User: A leucine sits on a loop of this Carnobacterium cysteine desulfurase, in a site rich in lysines. How does the nanobody meet it?

Target: MAFEKEATLLGSKETFKVNPNAKKYTLRDNGFEETKKGNFQLMRTMDTNLLNKQGVKLKIVISDEVKELKISITTGNGLRPVNIYNGDAYKEIREKVAFTFTDLIERGVLEKI

Starting nanobody: EVQLVESGGRLVRTGGSLRLSCAASGFTFKSLNMGWFRQAPGKEREVVAAIASGDGDSWHADFVKGRFTISRDNAKNTVYLQMNSLKPEDTAVYYCAANPGGTIKDDDGINTYWGQGTQVTVSS

Predicted complex (target, then binder):
């Protein structure tokens, strides 16, 4: 997955970009951690039960200049992409993911296009 | 800190086989996500295969098309890459990578640890 100015999750109709006013401190204040190459990563496990059997990982990476991003959802072990918009199995996970993006928009990290 | 030592890289003929090993120390091996990357001269480093902690689920890049198999031996703290049907384009430095909590499929993961690499050369 390459950095792009705009990003959309697999199967989603919603597209996001980095908020033009976001700075590195904005990212740090919102749970992003700096990678060895200087990019900023947020990773969240999303699951619906204590057994974590249907859980997925949401990953958001913002470039070191705070201008481009990558977003993805994978299986809990991180090995395979997951389309949470396909079928009914991911309804609660879709709600948690939507809340996460809404919160990041409200806090000035992302913008919805 | 995690320390990784690769071994097994050498010159082999096209069509040949080779097994790479990576010994890990300095962390609980069973909890590490492990992977193999490679870098050919003038190219970016690319993920070849990955194996998860826990259940040992594995993933292989399409360009190795069932020719390579990643495996792990938790008793020996070692991850392996069995390489069969080698081609000249497989010539690269192969790197072992470990991540105690994150995704191993890209080269910029939080807390990813790297070995020094082992050279594989496949002759015509």
């Amino acid at each position: 997955m390459a950095f792009e100015k705009e990003a959309t999750l697999l199967g989603s109709k919603e597209t996001f970009k980095v908020n033009p006013n976001a700075k590195k401190y904005t990212l740090r204040d919102n749970g992003f951690e700096e990678t060895k190459k200087g990019n900023f990563q947020l990773m969240r496990t999303m699951d619906t039960n204590l057994l974590n059997k249907q859980g997925v990982k949401l990953k958001i990476v913002i470039s070191d200049e705070v201008k481009e991003l990558k977003i993805s959802i994978t299986t809990g072990n991180g090995l395979r992409p997951v389309n949470i918009y396909n079928g009914d199995a991911y309804k609660e996970i879709r709600e948690k993911v939507a809340f996460t993006f809404t919160d990041l928009i409200e806090r000035g990290v992302l913008e919805k296009i | 800190e995690v320390q990784l030592v690769e071994s097994g890289g050498r010159l082999v003929r096209t069509g040949g086989s080779l097994r790479l090993s990576c010994a890990a120390s300095g962390f609980t091996f069973k909890s590490l996500n492990m992977g193999w990357f490679r870098q050919a001269p003038g190219k970016e480093r690319e993920v070849v295969a990955a194996i998860a902690s826990g259940d040992g689920d594995s993933w292989h890049a399409d360009f190795v098309k069932g020719r390579f198999t990643i495996s792990r031996d938790n008793a020996k703290n070692t991850v392996y890459l069995q390489m069969n049907s080698l081609k000249p384009e497989d010539t690269a430095v192969y790197y072992c990578a470990a991540n105690p909590g994150g995704t191993i499929k890209d080269d910029d993961g939080i807390n990813t640890y790297w070995g020094q690499g082992t050279q594989v050369t496949v002759s015509s």

Expert: That leucine, target L79, lies against binder D57 and W59 in CDR2 and K105 in CDR3, numbering sequentially along each chain. Binder D57, D106 and D107 form salt bridges with target R80, K59 and K37, respectively. All structures and binding changes here are computed predictions, not observations.

User: What does A50S in CDR2 do?

Expert: It gives a much poorer predicted binder than the start, our initial reference. Binder A50 only grazes target L79, and with serine no reliable pose emerges. A hydroxyl may be unwelcome beside that nonpolar side chain.

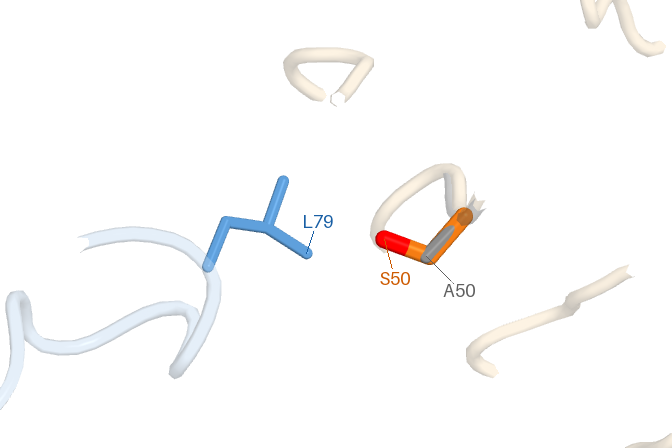
A50S near target L79, overlaid on the earlier pose, with the old side chain gray, the new one orange and target residues blue. Only one of the repeated predictions is pictured each time, with dashes for its possible hydrogen bonds; some don't hold up in repeat predictions, and the text doesn't count them.

User: And L32Y with A52S?

Expert: The modelled interface improves, and this candidate becomes the reference. Binder position 32, in CDR1, has no lasting target contact either way, while S52 in CDR2 rests against target N77 as alanine does. The contacts don't explain the gain.

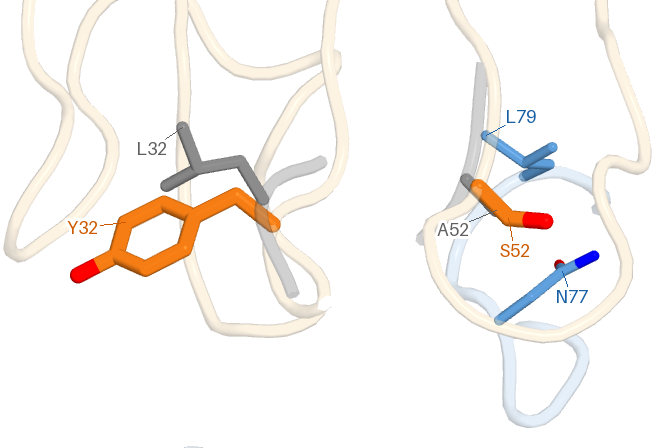
A52S and L32Y, with target N77 and L79.

User: What about D107N and I110E in CDR3?

Expert: Predicted binding is about level, so the reference stays. N107 loses the salt bridge to target K37. Binder I110 lies against target E33, T35 and Q41, whereas E110 hydrogen-bonds to T35 and N39 and pairs with K70. The pose shifts, adding hydrogen bonds to target N77 but losing binder D106's salt bridge and the packing of W59 and K105. Gains and losses may cancel.

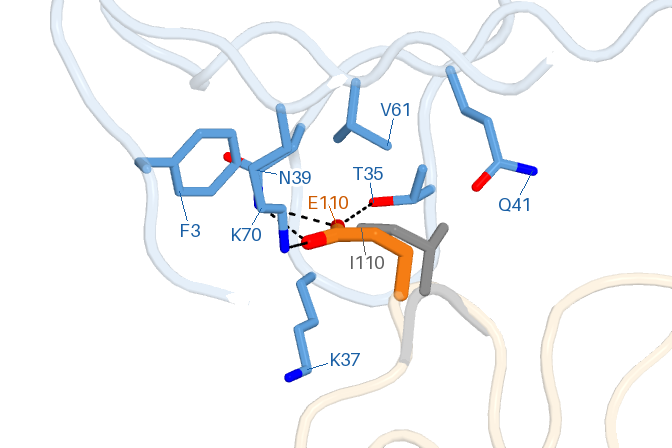
I110E with target T35, N39 and K70, the old binder overlaid on the new pose.

User: How does G102L fare?

Expert: The calculation strongly disfavors it. G102 in CDR3 skims target M43, K57 and G78, and the leucine candidate cannot be placed with confidence. Space may be tight, or the loop may need glycine's flexibility.

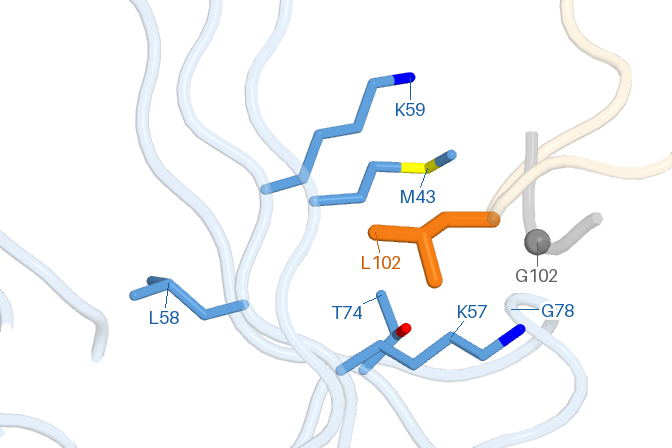
G102L among target M43, K57 and G78.

User: Suppose A50G, S52T and D107E come together?

Expert: They are expected to hurt badly. The original residues meet target L79, N77 and K37, respectively, but the candidate has no dependable pose. Each swap adds or removes just one carbon, and none can be blamed alone.

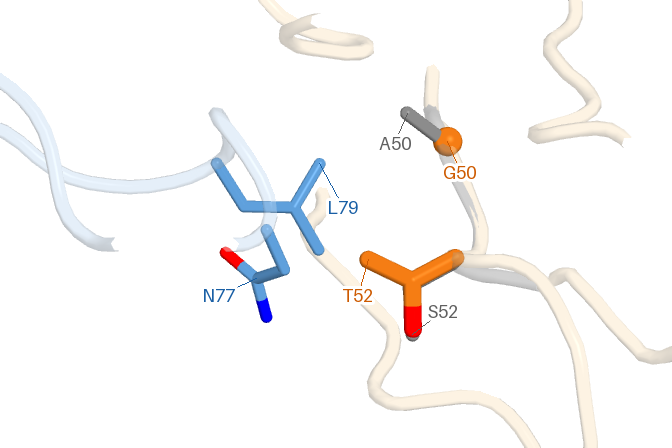
S52T and A50G near target N77 and L79, overlaid on the earlier pose.

User: What of G102Y, T103D and I110H in CDR3?

Expert: The modelled interface deteriorates sharply. Two marginal contacts grow, as Y102 settles against target M43 and D103 pairs with target K59. However, H110 only brushes target E33 and E34, giving up isoleucine's packing. That loss, or the missing glycine, may outweigh the new contacts.

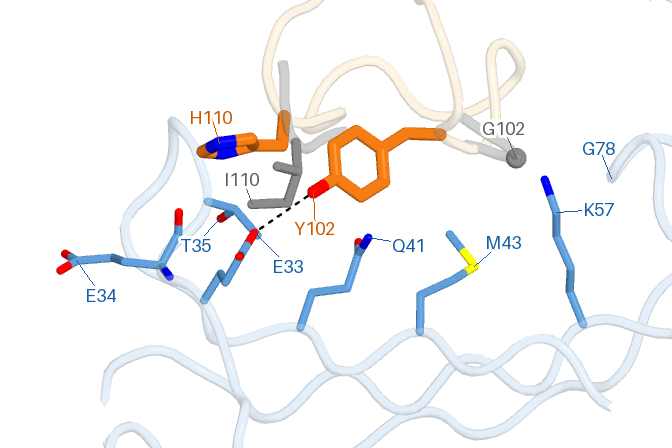
I110H and G102Y, with target E33, T35, Q41 and M43.

User: What happens with K105V?

Expert: This candidate is a far poorer predicted binder. Binder K105 lies along target L79 and hydrogen-bonds to its backbone, while valine yields no convincing pose. Its short side chain cannot donate that bond, which probably matters.

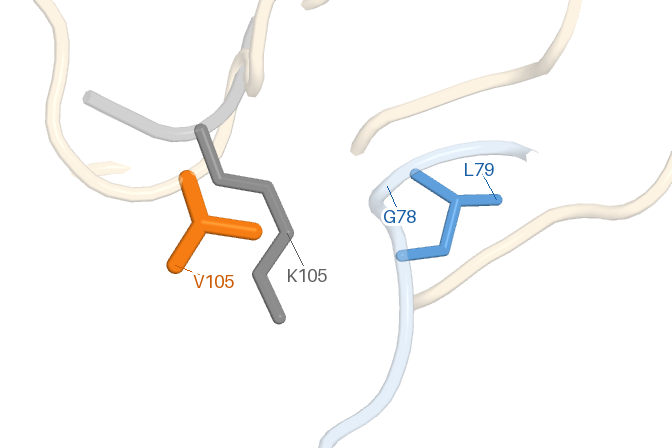
K105V beside target G78 and L79, overlaid on the earlier pose.

User: And D106Y, D107L and D108W?

Expert: The trio is heavily disfavored by the calculation. Binder D106 and D107 pair with target K59 and K37, and D108 hydrogen-bonds to target T35, N39 and the backbone of K37. No trustworthy pose remains, plausibly because bulky, uncharged side chains suit this polar, positive patch poorly.

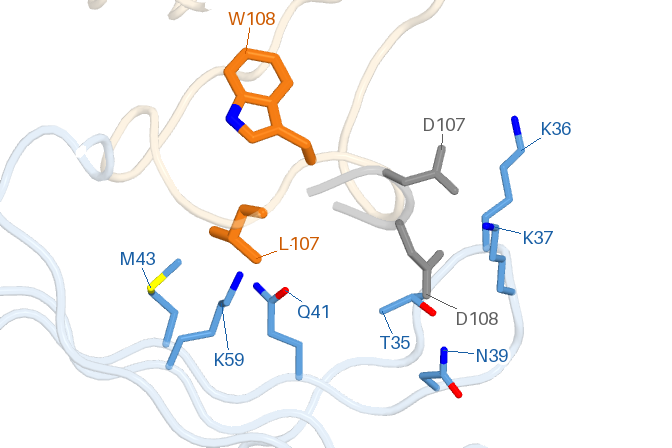
D108W and D107L near target T35, K37 and N39, overlaid on the earlier pose.

User: How about D108Q alone?

Expert: It is expected to hurt greatly. Aspartate's hydrogen bonds around target T35 and N39 give way to an uncertain pose. Glutamine is polar too, but longer and neutral, so polarity alone seems insufficient.

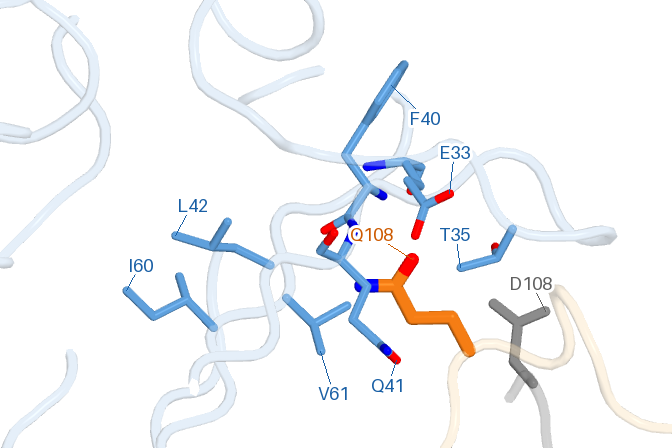
D108Q with target E33, T35 and Q41, overlaid on the earlier pose.

User: What does G101D do in CDR3?

Expert: It makes a better predicted binder and is carried into the reference. Binder G101 hardly reaches target K57, whereas D101 hydrogen-bonds to it through the binder's backbone. Aspartate may steady the loop in a suitable shape, though no salt bridge appears.

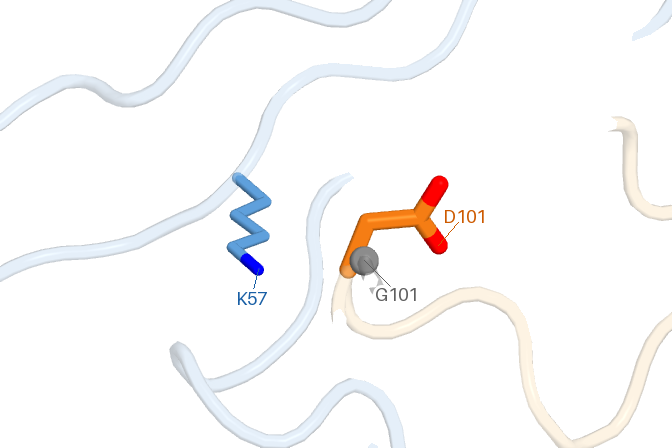
G101D beside target K57.

User: And N33S, S58T and T103D together?

Expert: The calculation favors them, and all three join the reference. Binder position 33 in CDR1 still grazes target N77, and position 58 in CDR2 keeps its backbone hydrogen bond to target R80. D103 retains threonine's packing against target M43 and adds packing and a salt bridge with K59. That charge pair is a plausible cause, but no candidate isolates it.

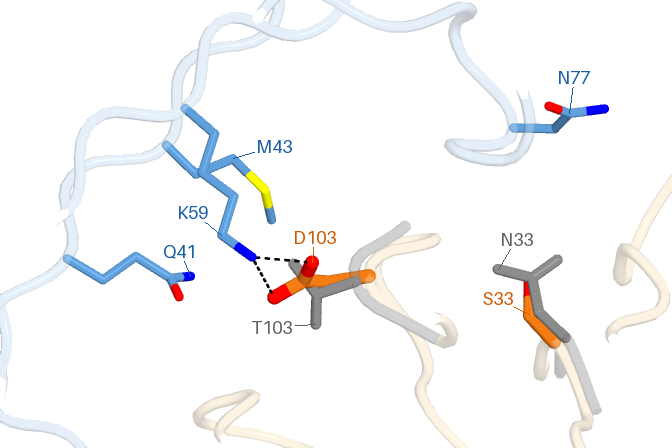
T103D and N33S, with target M43, K59 and N77.

User: What does K105V do on this reference?

Expert: The modelled interface deteriorates, so lysine stays. This time there is a pose to inspect: V105 only skims target G78 and L79, without lysine's packing or hydrogen bond. Binder D103 gains a hydrogen bond to target Q41, apparently too little to compensate.

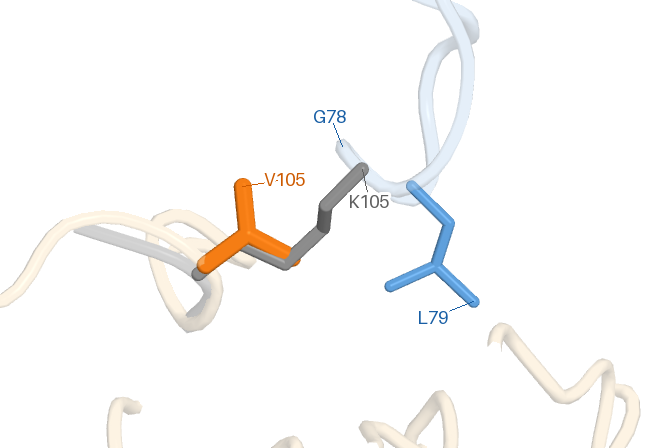
K105V with target G78 and L79.

User: How does D108T fare?

Expert: The result is a much poorer predicted binder. T108 hydrogen-bonds to target K70 in place of aspartate's network with T35, K37 and N39. Taken with glutamine, this suggests the position needs aspartate's particular reach and charge.

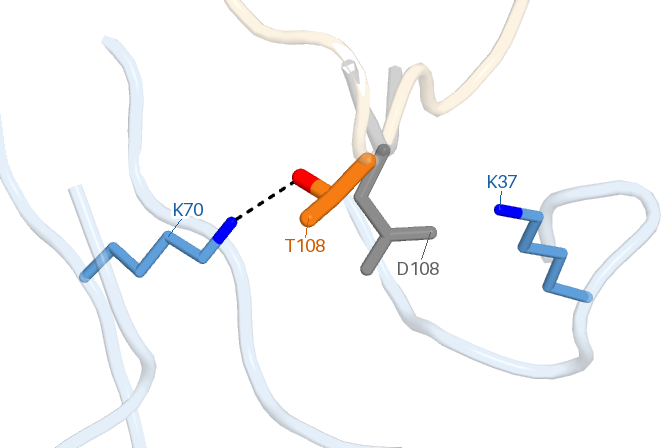
D108T with target K37 and K70, the old binder overlaid on the new pose.

User: What about S52A with D101S?

Expert: The calculation is roughly indifferent, and the reference stands. A52 still rests on target N77, S101 keeps the backbone bond to target K57, and binder D103 adds a hydrogen bond to target Q41. Neither the hydroxyl at 52 nor the charge at 101 looks essential, although paired swaps can mask each other.

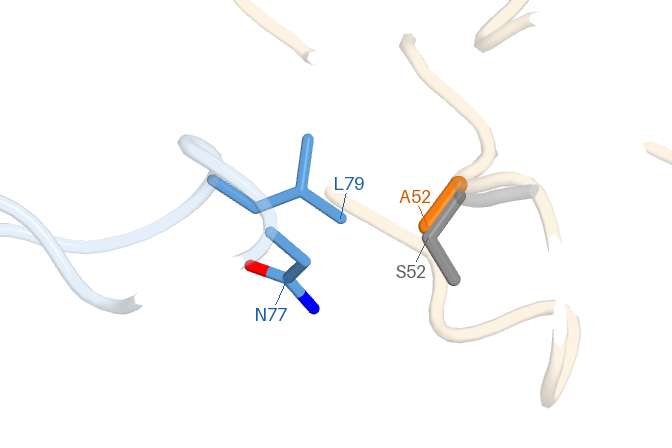
S52A near target N77 and L79.

User: And A50M, T58W and I110V?

Expert: This set is expected to hurt severely. M50 presses on target L79 where alanine only brushes it, W58 keeps the backbone bond to target R80, and V110 keeps isoleucine's partners. Binder D103 also gains a hydrogen bond to target Q41. These contacts leave the decline unexplained.

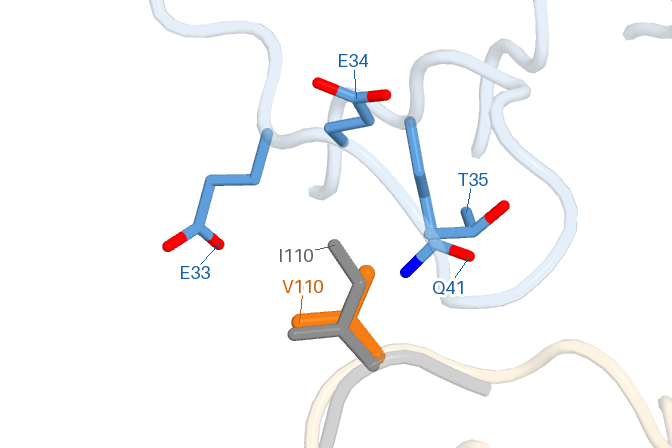
I110V with target E33, T35 and Q41.

User: What do S52R and K105R do?

Expert: They are strongly disfavored by the calculation. Binder S52 and K105 sit against target N77 and L79, and with two arginines no credible pose is found. Position 105 stays positive, so size or shape at either site may be responsible.

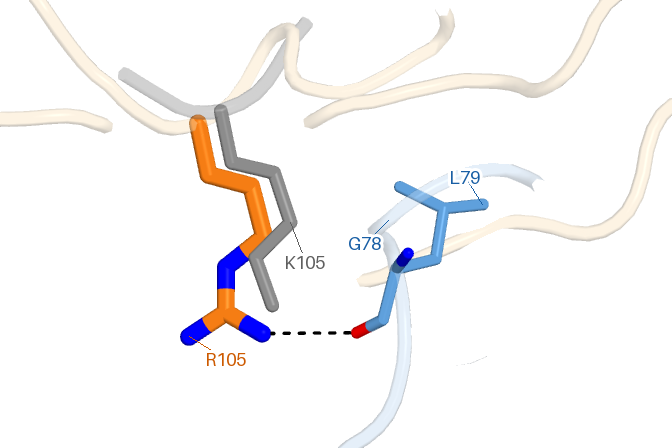
K105R beside target G78 and L79.

User: Which candidate comes out best overall?

Expert: The one carrying L32Y, N33S, A52S, S58T, G101D and T103D. It is a far better predicted binder than the start, with a confidently modelled interface.

Its sequence: EVQLVESGGRLVRTGGSLRLSCAASGFTFKSYSMGWFRQAPGKEREVVAAISSGDGDTWHADFVKGRFTISRDNAKNTVYLQMNSLKPEDTAVYYCAANPDGDIKDDDGINTYWGQGTQVTVSS

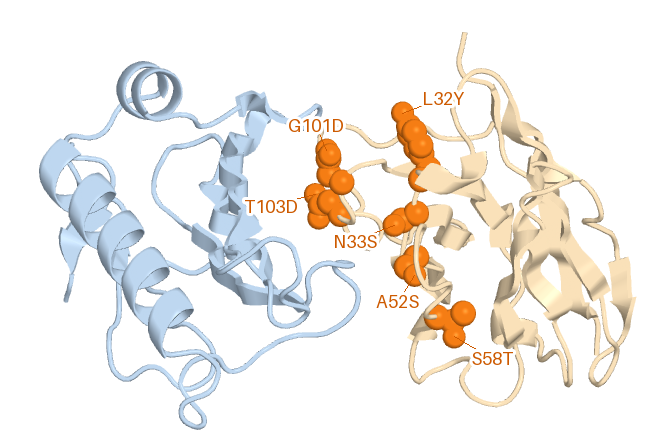
The whole final complex, target pale blue and binder pale orange, with side chains that differ from the start as orange spheres.

User: So what does this target want from a binder?

Expert: The predictions favor an acidic CDR3 facing the target's lysines, with binder D103 and D106 paired to target K59, and D107 to target K37. Single swaps give the clearest support for aspartate at binder 108, bonding around target T35 and N39, and lysine at 105, reaching target L79. A branched nonpolar side chain such as binder I110 covers target E33, T35 and Q41, while aspartate or serine at binder 101 supports the backbone bond to target K57.

In CDR2, the favored arrangement has binder D57 and W59 around target L79, D57 and the backbone of position 58 holding target R80, and alanine or serine at 52 against target N77. The predictions also favor keeping binder A50 and G102, since every candidate that changes either fares much worse. They argue against adding bulk at those two positions, even for extra contact, and against replacing binder K105 or D108.